# Designing a minibinder for a Bacteroidales nuclease domain

An arginine near the start of a helix stands out in this site, with lysines and more arginines around it. The target is a Phage-Barnase-EndoU-ColicinE5/D-RelE like nuclease 2 domain-containing protein from Bacteroidales.

Target sequence, possibly a single domain: MPLNLIKTYNSLLELDAFDEEERNASLMGIFKRDFVDSGNYFRQKKVLPTLSQGKNTLSIFFNHLITMEDRLHRERIYDRNRAVRLHWIKYHLEERQPEHLQVFSVKDKVAIRTYLYDVQESYVIVLEPRGDNRYYLLTAYYLLGRNRYKIEHKLKRRLAKVY

Starting 75-residue minibinder: MNKRLLELFLDVIDKYDDDDSEIDVILEDDELKKEFIKKLIKELNISTTTAKEFYKEVKEFYKKMREEAEKERKQ

Co-folded model of the target and the binder:
């Protein structure tokens, strides 16, 4: 069994020795195990990738989970910090260490977003609650020091209820 | 950096945050800049010139923090 497939929270996937093709193959193995071959639930609500019909949508979602936006060049670039933690998403959706999570919802303009914030490990999972008793998994990211201010500011305006 | 200035900035950031961009990228949004300057003038009762200087201070604060974080990421 490939080494990365047996890693658990809070170890990081070992990707640095791979070339890009090997790295993406290893990450795809994790993605298939956690998002394709099994379903995800958060507090008994099904968590769906942001998908449209077809396999190309899954590939787009996979790529989104391991990249970040470079708005200057209008492209996505590989983000090691997201990639090495890919297996943490499913772990946290299952709330295996709830004492390490701040779970809260905020209202932005027209939508509610629900955050699972792993304070100790500086990791955030973002869900969008849906009216049909489901979530879409929007993204997940590691907080470099400066981005911590952003999530902690959102926490101050949390709604009384988690949606 | 002044705590009140940071707080006012983060209030504006919340409107422009897409949960996929880092703060320094969000800072390049022209509409955010306009809204932040208007907010500074109103909340702090300062001139447009002074508000623009405060906006530059915020940008430099995050530029410095991004440079430091990039050094840590590469280590």
């Amino acid at each position: 069994m490939p080494l990365n497939l047996i890693k658990t929270y809070n170890s990081l996937l070992e990707l640095d020795a791979f070339d890009e093709e090997e790295r993406n193959a290893s990450l795809m193995g994790i993605f298939k195990r956690d998002f394709v071959d099994s379903g995800n639930y958060f507090r008994q609500k099904k968590v769906l990738p942001t998908l449209s019909q077809g396999k190309n949508t899954l590939s787009i979602f996979f790529n989104h989970l391991i990249t970040m936006e470079d708005r200057l060049h209008r492209e996505r670039i590989y983000d090691r910090n997201r990639a090495v933690r890919l297996h943490w998403i499913k772990y946290h959706l299952e709330e295996r260490q709830p004492e390490h999570l701040q779970v809260f919802s905020v209202k932005d303009k027209v939508a509610i977003r629900t955050y699972l914030y792993d304070v100790q490990e500086s990791y955030v999972i973002v869900l969008e609650p849906r009216g049909d008793n489901r979530y879409y998994l929007l993204t997940a990211y590691y907080l470099l020091g400066r981005n911590r201010y952003k999530i902690e500011h959102k926490l101050k305006r949390r709604l009384a209820k988690v949606y | 950096m002044n705590k009140r200035l940071l707080e006012l900035f983060l209030d504006v950031i919340d409107k422009y945050d897409d949960d996929d961009s880092e703060i320094d990228v969000i800072l390049e949004d022209d509409e955010l800049k306009k809204e932040f300057i208007k907010k500074l003038i109103k909340e702090l009762n300062i001139s447009t010139t002074t508000a623009k200087e405060f906006y530059k201070e915020v940008k430099e604060f995050y530029k410095k923090m991004r440079e430091e974080a990039e050094k840590e990421r590469k280590q």

All structures and binding outcomes here are computed, not measured. Each variant is made from the best design so far, called the template, and compared with it. Mutations always refer to the binder.

## Variant 1

Q: How does L10→N/E22→N/D29→E compare with the template in predicted affinity?

A: It falls short. In the template, L10 rests on target Y149 and H153, E22 touches target M68, and D29 pairs with target R71. The variant yields no reliable pose, so its contacts cannot explain the loss.

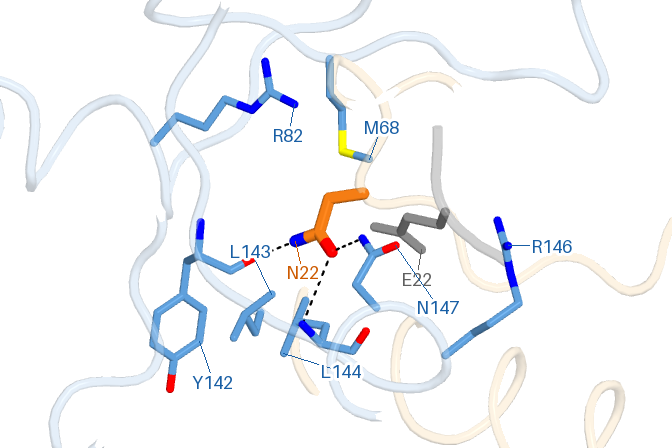
E22→N near target M68, R146 and N147, with the old side chain gray, the new one orange and target residues blue. Throughout, dashed lines are the polar contacts of just the one model drawn; some don't hold up in repeat predictions, and the text doesn't count them.

## Variant 2

Q: Is L10→I/K15→I/E22→Q predicted to bind more strongly, more weakly or the same?

A: More weakly. Positions 10 and 22 change again, along with K15, which only grazes target K109. The pose is again too uncertain to read, and the starting design remains the template.

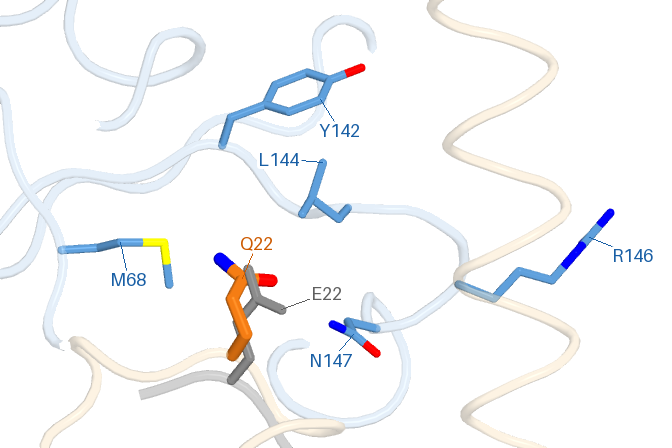
E22→Q near target M68, R146 and N147.

## Variant 3

Q: Does L10→N/I23→V/A69→D weaken predicted binding?

A: No, it strengthens it greatly, and this becomes the template. A69 only touched target L144, whereas D69 adds a salt bridge to target R146 and hydrogen bonds to the backbone of G145 and R146. A carboxylate suits the exposed amides at a helix start, though no mutation is isolated here.

N10 keeps target H153 but loses Y149, and V23 retains the contacts with target N147 and K150. Binder D20 gains hydrogen bonds to target H64 and T139.

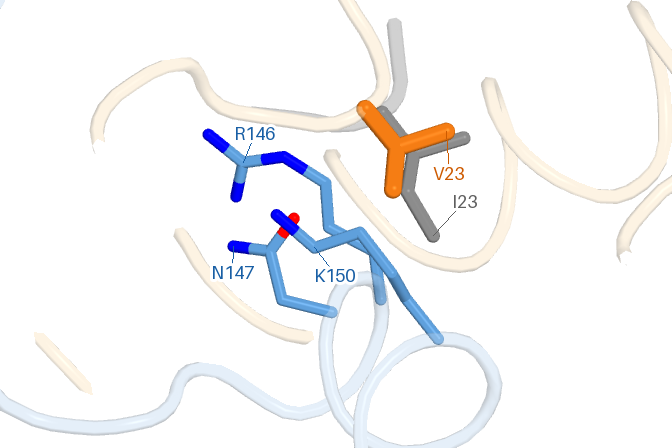
I23→V near target R146, N147 and K150.

## Variant 4

Q: Is predicted binding lower or higher after I26→L?

A: Higher, and L26 is carried forward. Both side chains merely brush target K150 from binder helix 2, so the contacts do not explain the gain.

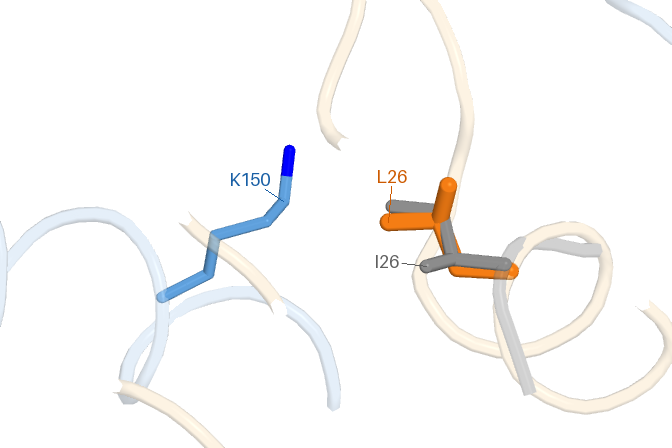
I26→L near target K150.

## Variant 5

Q: How does the predicted affinity of E28→R compare with the template's?

A: It falls far short. E28, in helix 2, forms a salt bridge with target R71, while R28 lies against target L72 instead. Reversing the charge beside an arginine probably accounts for the loss.

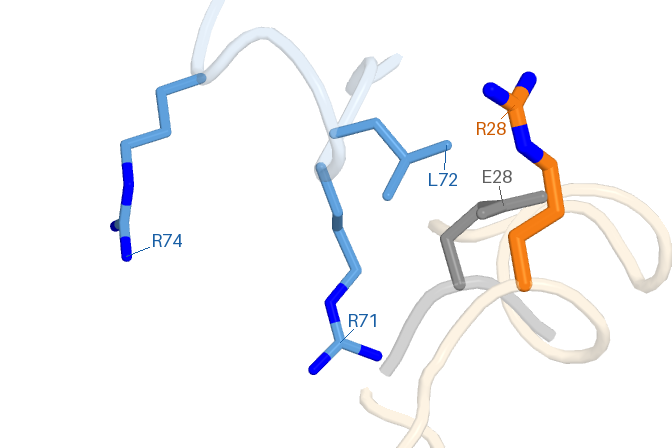
E28→R near target R71, L72 and R74.

## Variant 6

Q: Which prediction fits D24→Q: stronger binder, weaker binder or no change?

A: A much weaker binder. D24, also in helix 2, touches target R71 and forms a salt bridge with R146. Neutral Q24 hardly reaches R146, and binder D20 loses its hydrogen bonds to target H64 and T139. The charge at 24 may help seat the preceding loop.

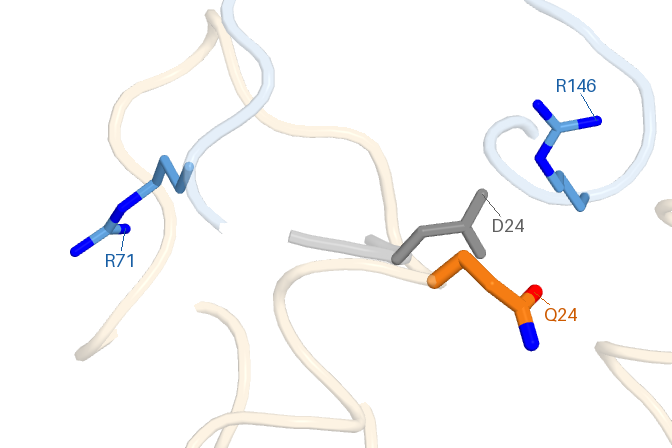
D24→Q near target R71 and R146.

## Variant 7

Q: Does D24→A/F61→T make the binder weaker in the model?

A: Yes, weaker. A24 gives up target R71 and R146, while T61, in helix 4, trades the ring's contact with target Y149 for a faint one with R146. The pose shifts, and binder D20 again loses its hydrogen bonds. Either mutation could contribute.

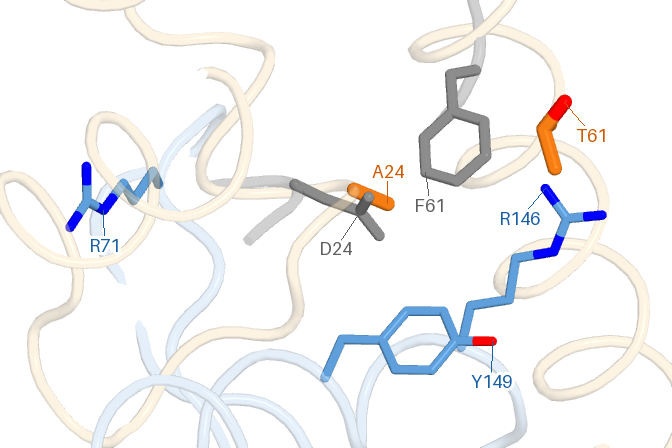
D24→A/F61→T near target R71, R146 and Y149.

## Variant 8

Q: Does D17→G/L26→R lower or raise predicted binding?

A: It lowers it sharply. Loop residue D17 forms salt bridges with target K150 and K154, whereas G17 offers only a backbone hydrogen bond to target R113. R26 finds no lasting contact. Removing an acid and adding a base both plausibly hurt against this positive surface.

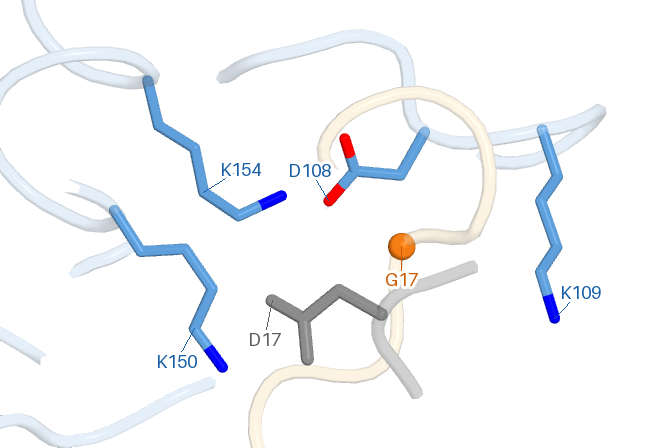
D17→G near target K109, K150 and K154.

## Variant 9

Q: How does D19→G/E22→N measure up to the template in predicted affinity?

A: It outperforms the template and replaces it. D19 had a salt bridge with target R113 and a hydrogen bond to Y115, but sat near the target's acidic D108. E22 had a salt bridge with target R146. Both new loop residues touch the target only lightly, while binder D14 gains a backbone hydrogen bond with target K109. Less repulsion or a more relaxed loop may outweigh the lost bridges.

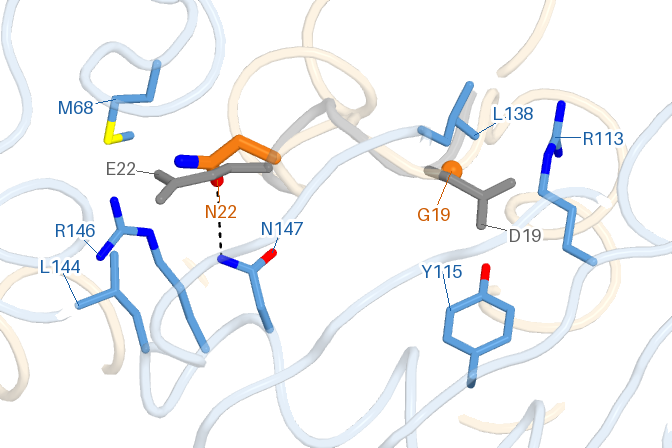
D19→G/E22→N near target R113, Y115, R146 and N147.

## Variant 10

Q: Is D20→L expected to be stronger, weaker or unchanged as a binder?

A: Weaker. From the loop, D20 forms salt bridges with target R76 and R82 and hydrogen bonds with H64 and T139. Leucine can make none of these and holds no stable contact, suggesting that this polar pocket needs an acid.

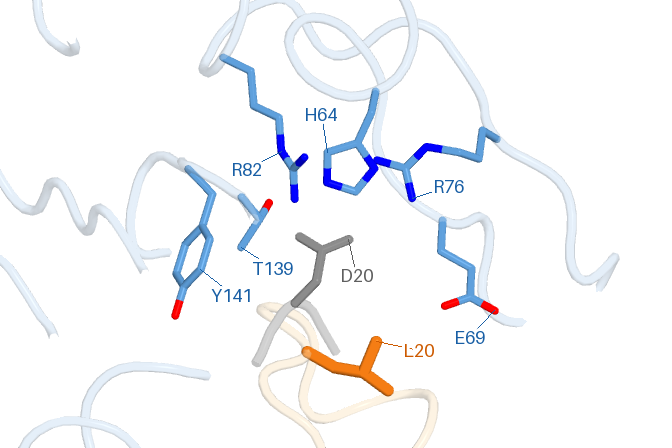
D20→L near target H64, R76, R82 and T139.

## Variant 11

Q: Is D24→S/Y62→D/Q75→E predicted to weaken binding?

A: Yes, greatly. S24 loses target R71 and R146. D62 keeps the tyrosine's contact with target R146 and adds a hydrogen bond to its backbone, while position 75 stays off the interface. The lost salt bridge at 24 is a likely cause, though not isolated.

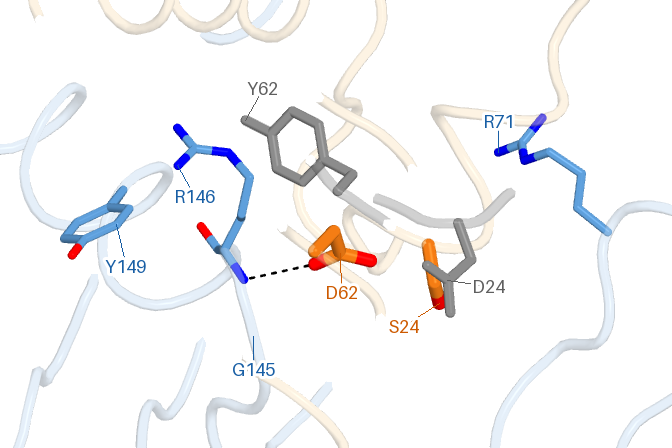
D24→S/Y62→D near target R71, R146 and Y149.

## Variant 12

Q: Is modelled binding lower or higher after D20→L/D69→E?

A: Much lower. L20 touches target L138 and T139 but lacks the aspartate's polar bonds. E69 keeps the salt bridge and backbone hydrogen bonds at target G145 and R146, yet loses L144. The drop exceeds that of D20→L alone, hinting that the longer acid fits less well.

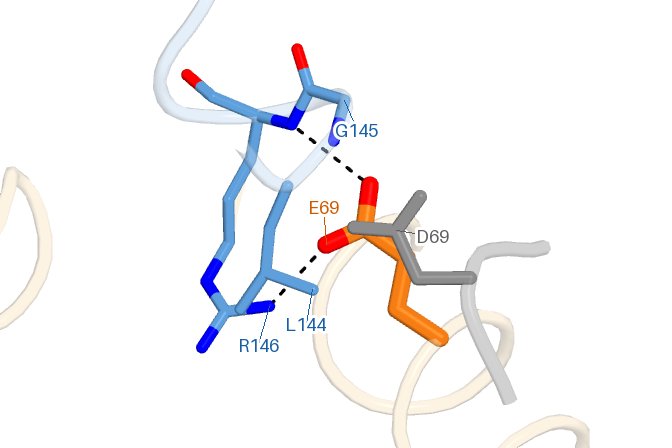
D69→E near target L144, G145 and R146.

## Variant 13

Q: Where does M65→T stand against the template in predicted affinity?

A: Far below it. M65, in helix 4, lies against target R146, while the shorter T65 only skims G145. Binder V23 and D24 also lose R146, so methionine may hold that arginine in place for its other partners.

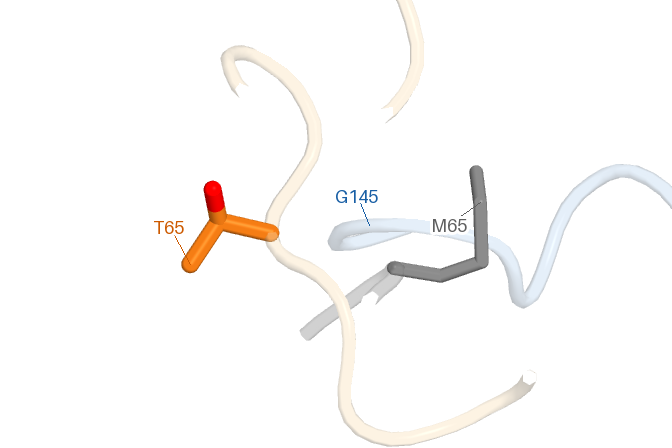
M65→T near target G145, with the old binder laid onto the new pose.

## Variant 14

Q: Which prediction fits D29→E: stronger, weaker or no change?

A: Essentially no change, and the template stays. By now loop residue D29 has no persistent target contact, and E29 only grazes target R74, so the extra length seems to matter little.

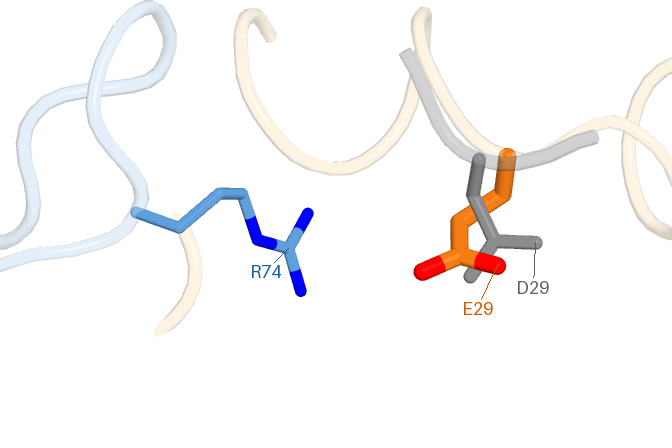
D29→E near target R74.

## Variant 15

Q: Does M65→E weaken computed binding?

A: Yes, by a wide margin. E65 touches target G145 and R146 and even forms a salt bridge with the arginine, but binder V23 and D24 stop packing against R146. As with threonine, a polar replacement seems to disturb an arrangement that methionine supports.

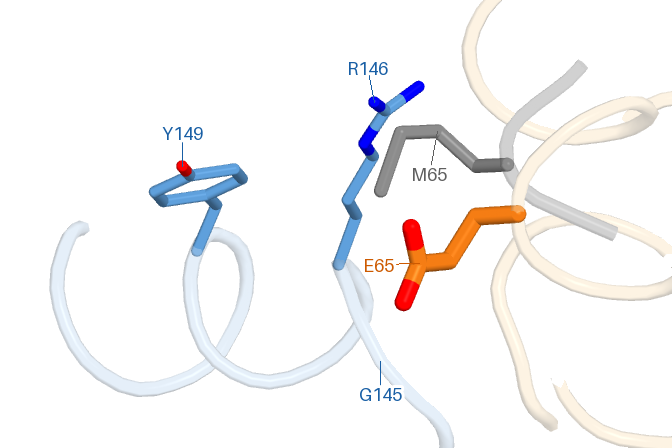
M65→E near target G145, R146 and Y149.

## Variant 16

Q: Is predicted binding lower or higher after R66→K?

A: Higher, and K66 is kept. R66, in helix 4, touched target R146 with its charge close to both that residue and target R71. Lysine keeps the contact without those close approaches, probably easing repulsion. Binder S21 also gains a hydrogen bond to target E69.

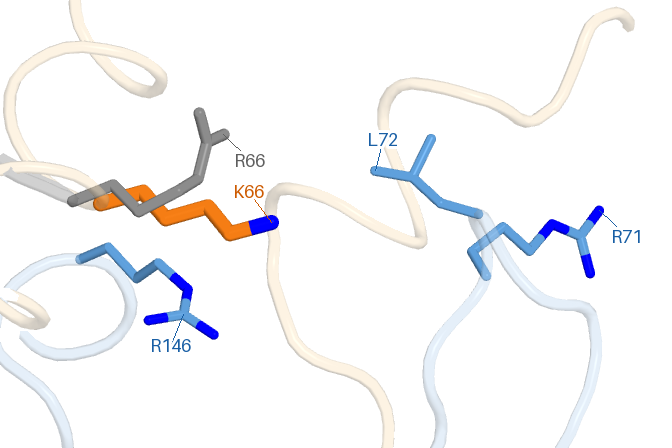
R66→K near target R71, L72 and R146.

## The best design

Variant 16 is the best overall, carrying L10→N/D19→G/E22→N/I23→V/I26→L/R66→K/A69→D. It is predicted to bind far better than the start, with a confidently modelled interface.

Final sequence: MNKRLLELFNDVIDKYDDGDSNVDVLLEDDELKKEFIKKLIKELNISTTTAKEFYKEVKEFYKKMKEEDEKERKQ

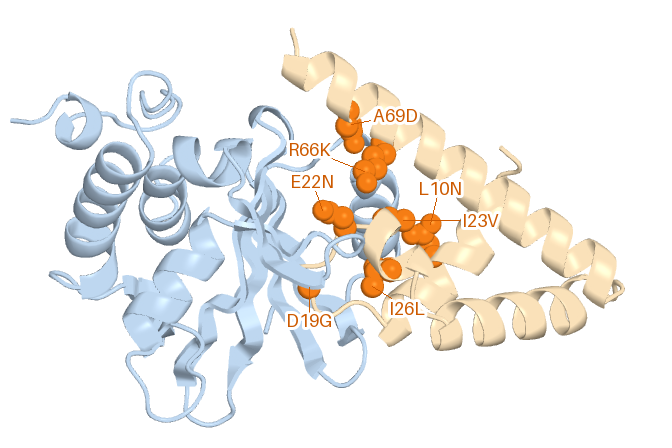
The final complex, with the target pale blue, the binder pale orange and side chains that differ from the start as orange spheres.

## What this target wants

The predictions favor well-placed acids on the binder. Around target R146, they favor short aspartates at 24 and 69, with the long, nonpolar M65 alongside and lysine rather than arginine at 66. Binder D20 serves the pocket of target H64, R76, R82 and T139, and an acid at 28 suits target R71. Binder D11, D14 and D17 face the target's basic helix from K150 to R157, though none was changed alone. Leucine is preferred to isoleucine at 26, for no evident reason.

The predictions argue against neutralizing 20 or 24, putting arginine at 28, or replacing M65 with a polar residue. Salt bridges alone are a poor guide: modelled binding improves when those at 19 and 22 are removed together, and worsens when one is added at 65.